The binder, a nanobody, covers a patch of thiamin biosynthesis protein S from Nemaliophycidae where a strand lies beside a helix. This surface offers backbone hydrogen-bonding groups alongside aromatic and aliphatic side chains, with acidic residues at its margins.

Target sequence: MQKQDFNIRINGEPFHCAQPITVYDLLVYLDIDIKANIVEYNHDILDVNKLRTTFVQEHDRIEIITLVGGG

Starting nanobody: QVQLVESGGGLVQPGGSLRLSCAASGRGVNEYAMNWVRQPPGKGLEWVSGITSDSILITYADSVEGRFTIIRDNDKKMVYLQMTSLKTEDTAVYYCAKGGKTLTRGGLDYEGQGTQVTVSS

The two are predicted to dock like this:
Amino acid sequence: MQKQDFNIRINGEPFHCAQPITVYDLLVYLDIDIKANIVEYNHDILDVNKLRTTFVQEHDRIEIITLVGGG
Amino acid sequence: QVQLVESGGGLVQPGGSLRLSCAASGRGVNEYAMNWVRQPPGKGLEWVSGITSDSILITYADSVEGRFTIIRDNDKKMVYLQMTSLKTEDTAVYYCAKGGKTLTRGGLDYEGQGTQVTVSS
């Protein structure tokens, strides 16, 4: 039984986290440029200055939206 | 240069289980995300699963979610794919693939011969 593992959704795809991480850590793992993307965290736009202090939670829904149509 | 050697494939019945292994070697192999991809008969490559170098973030294709588990052991430079509840549509050649330092599906390097998994009654 995986007591510390939890699942989130990013752009509709399931991801497994083996430990708590911030939204910023998540973007680094996914190679997402914060200058070219907006994060919608559970239906609210997450300000860039909150990326490093917002921890993802079980069942979180995260949408990553590219600003300039590339990528 | 990273080298990848897959093994562990075989013939199993639907509902069966199988563990694939990937022996990795080369400079800095533990610093890369690792992936499994597969090629079903007569089809193109299909991404299956990926795992970060530290095993903290893991992702699976929808078609295998809940049935397959990717595991890595950096001390042994091994990556595994534990497959359960196998279906005929899982029949494919499976390849271990090196990603970049982040978990991305683009630019995957696979150089091994792969290992054949056949699920048939």
């Amino acid at each position: 039984m995986q007591k510390q593992d939890f699942n989130i959704r990013i752009n509709g795809e399931p991801f497994h986290c083996a430990q708590p991480i911030t939204v910023y850590d998540l973007l680094v793992y996914l190679d997402i440029d914060i200058k070219a993307n907006i994060v919608e965290y559970n239906h609210d736009i997450l300000d860039v200055n909150k990326l490093r202090t917002t921890f993802v939670q079980e069942h979180d829904r995260i949408e990553i939206i590219t600003l300039v149509g590339g990528g | 240069q990273v080298q990848l050697v897959e093994s562990g494939g075989g013939l199993v019945q639907p509902g069966g289980s199988l563990r694939l292994s990937c022996a990795a070697s080369g400079r800095g192999v533990n610093e890369y995300a690792m992936n499994w991809v597969r090629q079903p008969p007569g089809k193109g490559l299909e991404w299956v699963s990926g795992i970060t170098s530290d095993s903290i973030l893991i992702t699976y294709a929808d078609s295998v979610e809940g049935r397959f588990t990717i595991i890595r052991d950096n001390d042994k430079k091994m990556v595994y794919l534990q497959m359960t509840s196998l279906k005929t549509e899982d029949t494919a050649v499976y390849y271990c693939a090196k990603g970049g330092k982040t978990l991305t599906r683009g630019g995957l390097d696979y150089e091994g011969q792969g290992t054949q998994v056949t699920v048939s009654s």

All structures and outcomes described here are model predictions, not experimental findings. Residues are numbered sequentially along each chain, without an antibody numbering scheme.

Initially, binder I56 and I58 form backbone hydrogen bonds with target A18 and H16, while binder L57 rests against target F15, L26, Y29 and L30. Binder T52, D54, T102 and L103 also meet target Y29. Each mutant is made from, and compared with, the working design, meaning the best so far.

## Mutant 1

Per the model, D54N+I56V+T104S probably impairs recognition severely. Binder D54 originally hydrogen-bonds to target Y29, I56 touches target Q19 and Y29, and T104 is peripheral. Losing charge at 54 or bulk at 56 could loosen the hold on Y29, but the mutant has no reliable pose to confirm this.

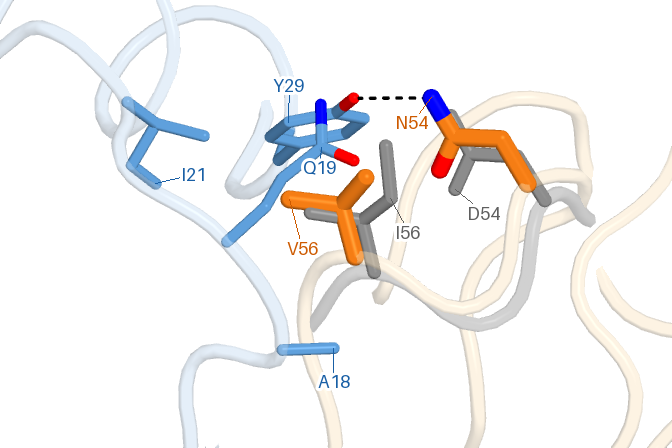
I56V and D54N beside target A18, Q19, I21 and Y29, with old side chains gray, new ones orange and target residues blue. These views use one predicted model apiece and draw its polar contacts as dashes; the text counts only contacts that most of the models share.

## Mutant 2

If T52Y+D54V is introduced, the predicted verdict is a large impairment of binding. Both original residues lie against target Y29. Valine cannot supply the aspartate's hydrogen bond, and tyrosine may crowd the site, although the new arrangement is uncertain.

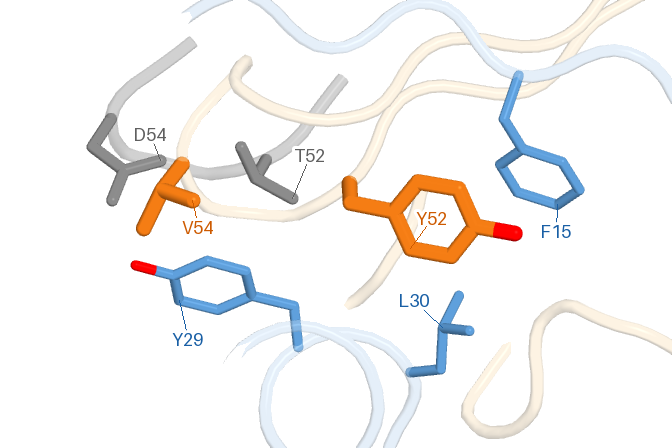
T52Y and D54V beside target F15, Y29 and L30.

## Mutant 3

The computed affinity of I56N+T102E comes out far behind the working design. No dependable complex emerges. Asparagine makes a hydrophobic contact with target Y29 polar, while glutamate replaces a threonine touching target D31 and might be repelled.

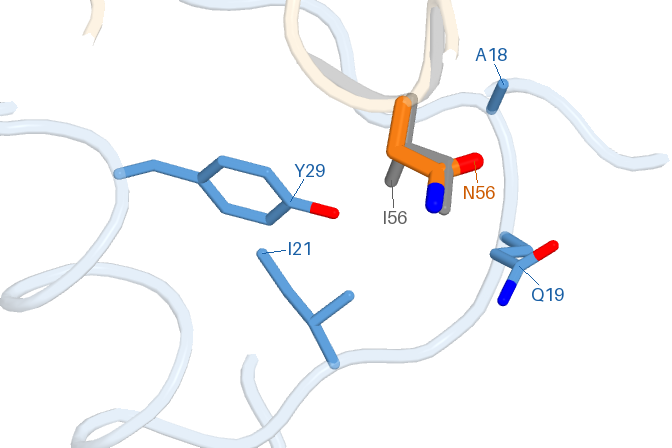
I56N overlaid on the earlier pose, with target A18, Q19, I21 and Y29.

## Mutant 4

In terms of predicted binding, T102D+L103F+R105S is a large step backward. An acid again replaces the neighbor of target D31, and a positive charge near target E13 disappears. Electrostatics may contribute, but without a trustworthy pose, the fate of the backbone bond from binder 103 to target Y29 is unknown.

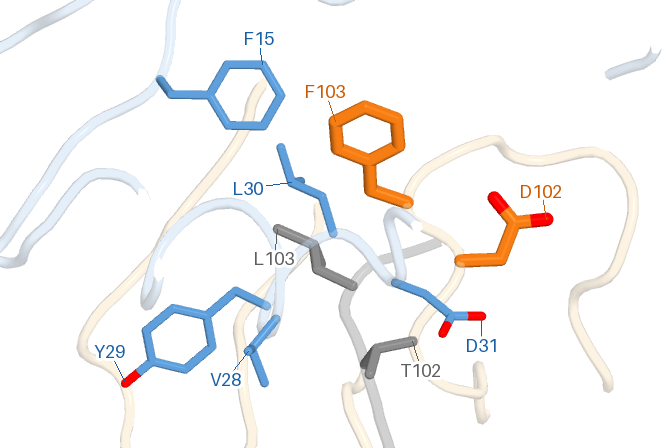
T102D and L103F overlaid on the earlier pose, with target F15, Y29, L30 and D31.

## Mutant 5

What L57I+T59I does to modelled binding is reduce it. Earlier branching at 57 may fit the hydrophobic patch around target F15 less well, and isoleucine at 59 lacks the hydroxyl that bonds to the backbone of target P14. The mutant cannot be placed with confidence.

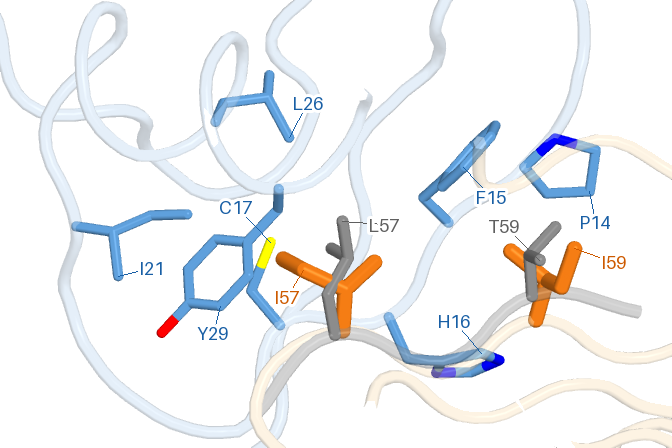
L57I and T59I beside target P14, F15, L26 and Y29.

## Mutant 6

According to the model, T52V+L103N+R105Q probably weakens recognition greatly. Binder T52 and L103 both meet target Y29, whereas R105 only grazes target E13. Altered polarity around the tyrosine is a plausible cause, though the new contacts are unresolved.

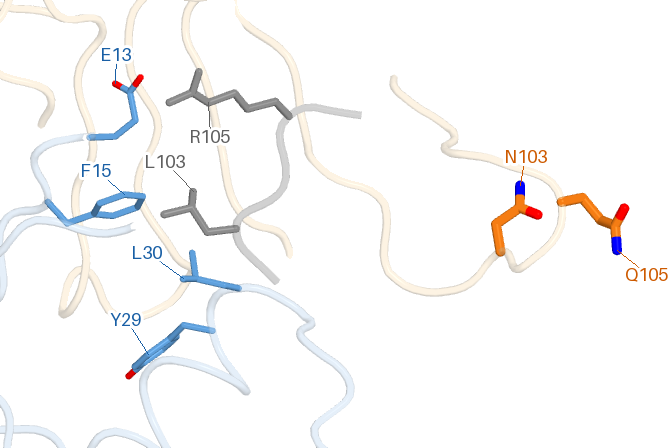
L103N and R105Q overlaid on the earlier pose, with target E13, F15, Y29 and L30.

## Mutant 7

With I58L+T102M, the predicted verdict is essentially no change, and the working design stays. Leucine keeps the backbone bond and packing with target H16, and methionine still touches target Y29 and D31. Both positions appear to accept some variation.

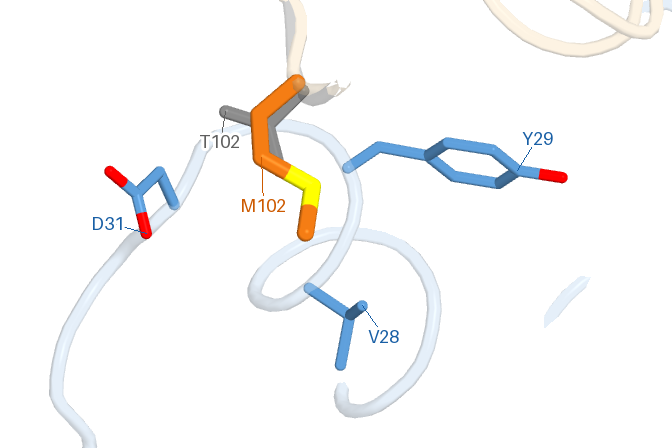
T102M beside target V28, Y29 and D31.

## Mutant 8

The expected affinity of S55T+I56Q falls far behind the working design. Binder S55 merely brushes target A18, so suspicion falls on exchanging the well-packed I56 for a polar residue. No reliable pose is available to check this.

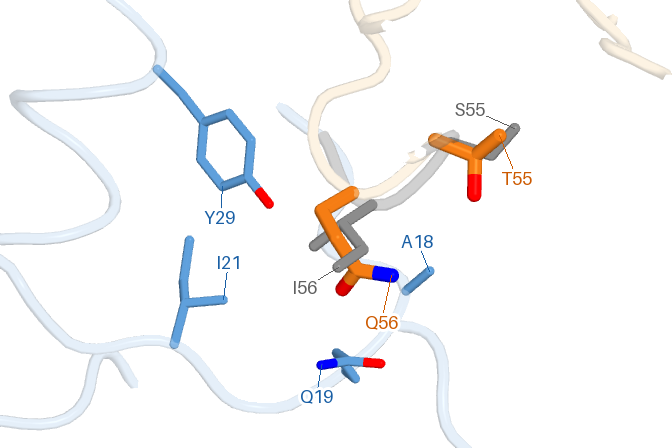
I56Q and S55T overlaid on the earlier pose, with target A18, Q19, I21 and Y29.

## Mutant 9

For modelled binding, I58M+T102G is an improvement, and it becomes the working design. Methionine preserves both interactions with target H16, while glycine largely withdraws from target Y29 and D31. Elsewhere, binder D62 no longer lies close to the like-charged target E13. Reduced repulsion may help, but neither replacement can be credited alone.

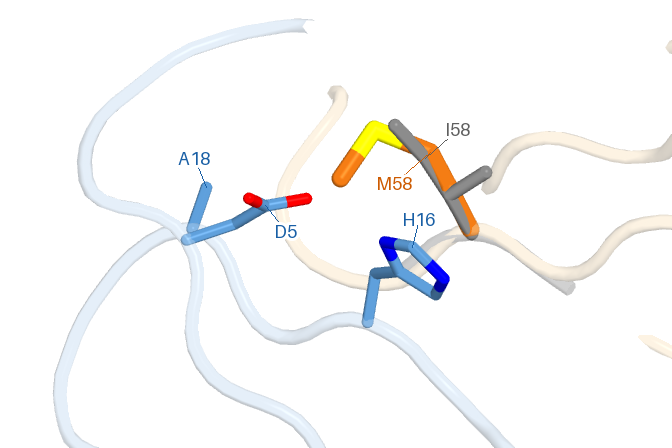
I58M beside target D5, H16 and A18.

## Mutant 10

The computed effect of M58W+T59F is to improve binding, and both replacements are carried forward. Tryptophan retains the backbone bond to target H16 and extends its packing to D5, C17 and A18. Phenylalanine gives up the bond to target P14 but stays against F15, and binder I56 now reaches target I21. Broader coverage of the strand plausibly outweighs the lost bond.

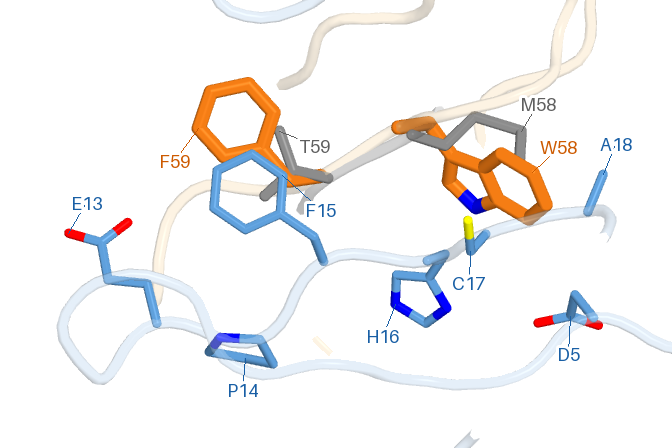
M58W and T59F beside target D5, P14, F15, H16, C17 and A18.

## Mutant 11

Per the model, I56V+W58D probably damages recognition badly. Valine keeps its backbone bond but loses target I21. Aspartate adds a hydrogen bond to target H16 yet abandons D5, C17 and A18, and binder Y60 and E65 lose their contacts with H16. The new polar bond apparently cannot repay these losses.

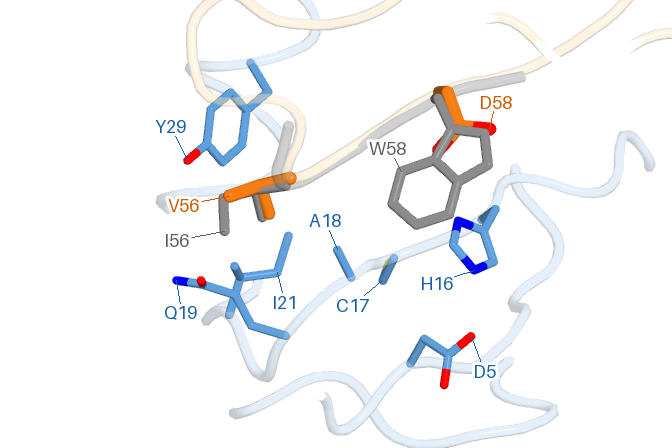
I56V and W58D beside target D5, H16, C17, A18, I21 and Y29.

## Mutant 12

If D54M+I56L+L57T is introduced, binding is predicted to suffer heavily. Methionine cannot reproduce the aspartate's bond to target Y29, leucine reshapes position 56, and threonine offers less hydrophobic surface to target F15, C17, L26 and L30. Any of these could matter, and the pose is uncertain.

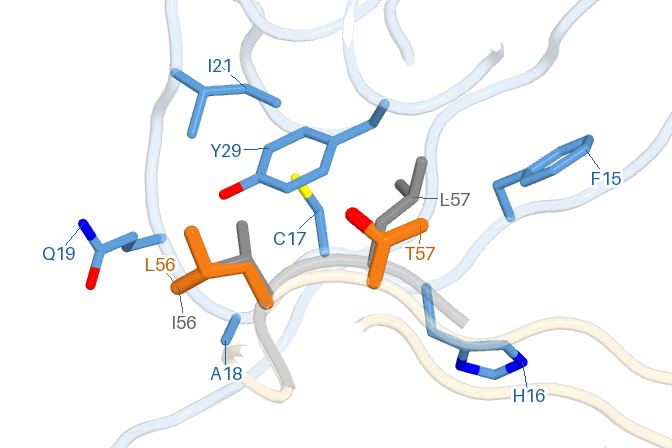
L57T and I56L overlaid on the earlier pose, with target F15, C17, Q19, I21 and Y29.

## Mutant 13

The modelled affinity of L57W+W58T trails the working design by a wide margin. Tryptophan may be too large for the leucine's place between target strand and helix, while threonine probably cannot span target D5 to A18 as W58 does. No credible complex is obtained.

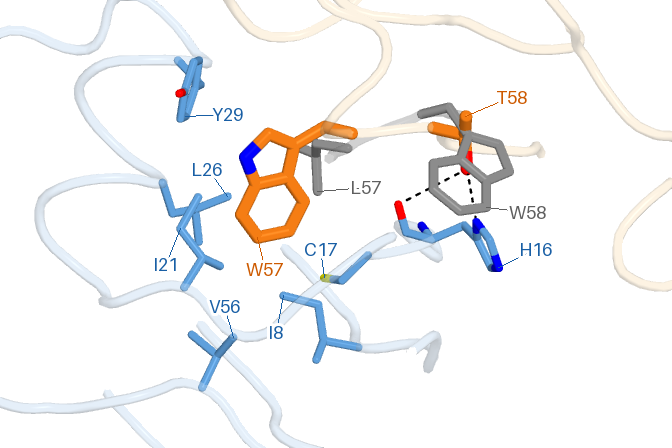
L57W and W58T beside target H16, C17, I21, L26 and Y29.

## Mutant 14

In predicted binding, T52M+L57I is a major setback. Methionine still meets target Y29. Isoleucine keeps target F15 but trades C17, L26 and L30 for Y29, and binder I56 loses target I21. Together with mutant 5, this suggests that leucine's shape matters at 57, although neither mutant isolates it.

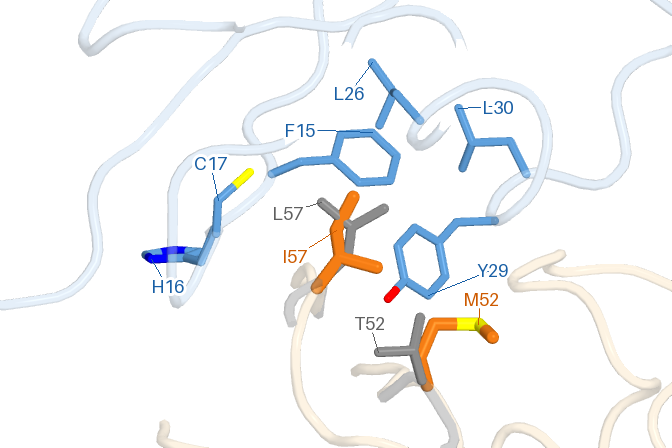
L57I and T52M beside target F15, C17, L26, Y29 and L30.

## Mutant 15

What I56M+L103F does to computed binding is reduce it sharply. Methionine retains the isoleucine's partners, and phenylalanine keeps target F15 and the backbone bond to Y29 while adding L30. The contacts do not explain the decline.

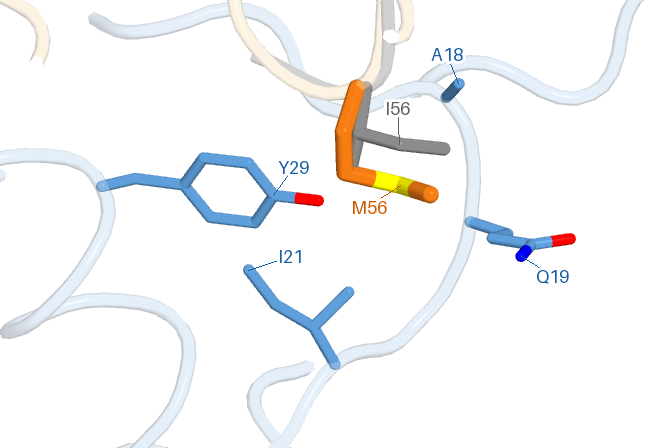
I56M beside target A18, Q19, I21 and Y29.

## Mutant 16

The model indicates that G102T+T104S+G106Y probably enhances recognition, and this becomes the working design. Restored T102 again lies against target Y29 and D31, and binder F59 gains target E13. Positions 104 and 106 make no steady target contact before or after, so any contribution from them is presumably indirect.

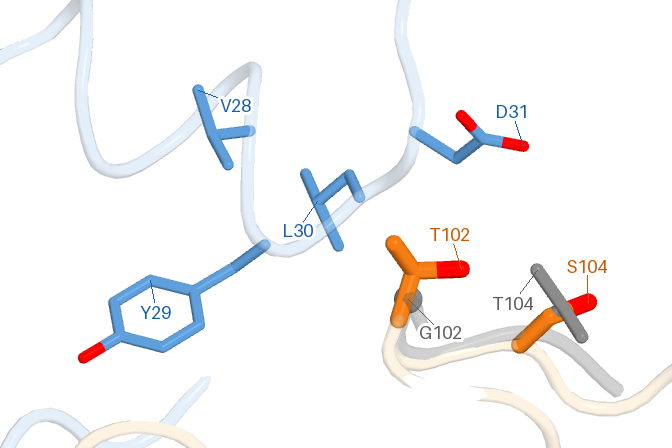
G102T and T104S beside target V28, Y29, L30 and D31.

## Mutant 17

With I56W+L103W, the expected verdict is much poorer binding. Binder I56 fits against target Q19, I21 and Y29, and L103 against target F15 and L30. Bulky rings might displace the backbone bonds at both positions, but the mutant's placement is unreliable.

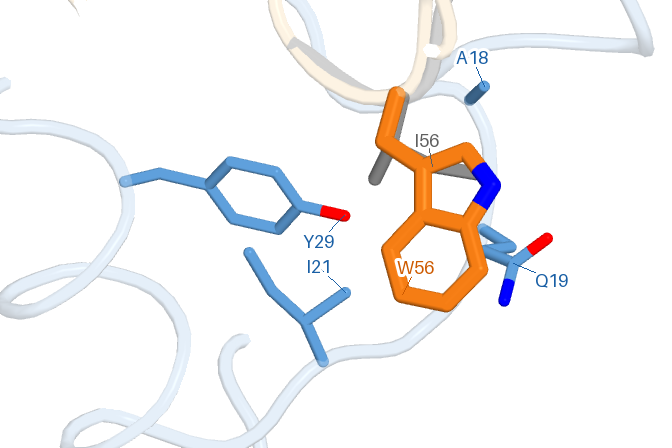
I56W beside target A18, Q19, I21 and Y29.

## Mutant 18

The predicted affinity of S55M+L103V comes out far behind. Position 55 still only skims target A18. Valine keeps the backbone bond to target Y29 but loses F15 and L30, while binder L57 loses target L30 and binder F59 loses target E13. The shorter side chain probably leaves this hydrophobic cluster underfilled.

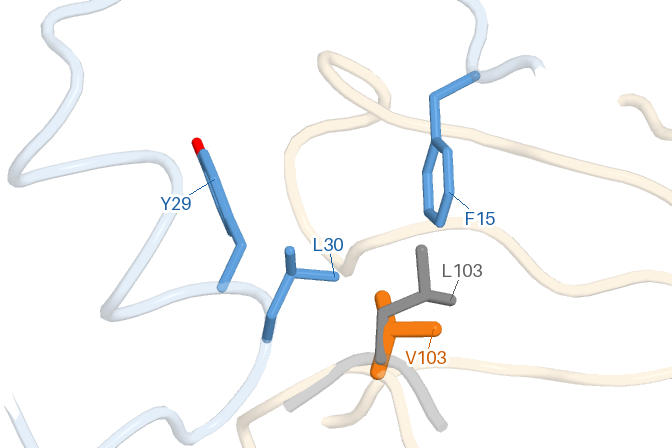
L103V beside target F15, Y29 and L30.

## The resulting interface

The best design is mutant 16, which differs from the start by I58W+T59F+T104S+G106Y. It is predicted to bind far better than the starting nanobody, with a confidently modelled interface.

Final sequence: QVQLVESGGGLVQPGGSLRLSCAASGRGVNEYAMNWVRQPPGKGLEWVSGITSDSILWFYADSVEGRFTIIRDNDKKMVYLQMTSLKTEDTAVYYCAKGGKTLSRYGLDYEGQGTQVTVSS

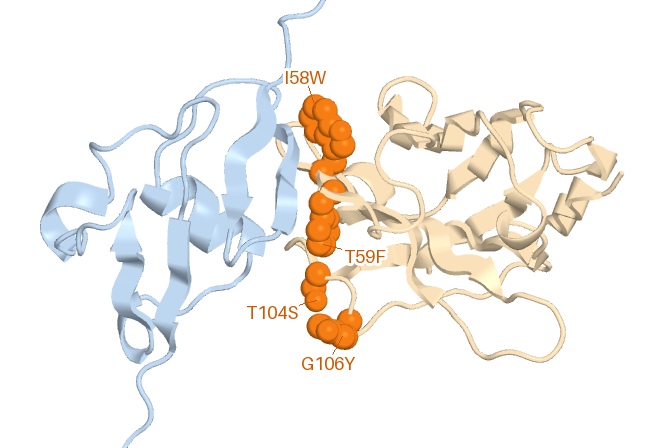
The final complex, with the target pale blue, the binder pale orange and side chains that differ from the start as orange spheres.

The predictions favor backbone hydrogen bonds from binder 56, 58 and 103 to target A18, H16 and Y29, supported by closely fitting aliphatic side chains at I56, L57 and L103. They also favor keeping the small, polar T52 and the hydrogen-bonding D54 beside target Y29. Every mutant altering 52, 54, 56, 57 or 103 fares worse, although always with accompanying replacements.

Along the target strand, the preferred binder pair is aromatic, with W58 over target H16 and its neighbors and F59 against target E13 and F15. Binder Y60 and E65 also engage target H16, and binder R105 forms a salt bridge with target E13. Position 102 accommodates several neutral residues, with threonine in the best design. The predictions argue against acids facing target D31, small polar residues at 58, and changes of size, branching or polarity in the aliphatic core.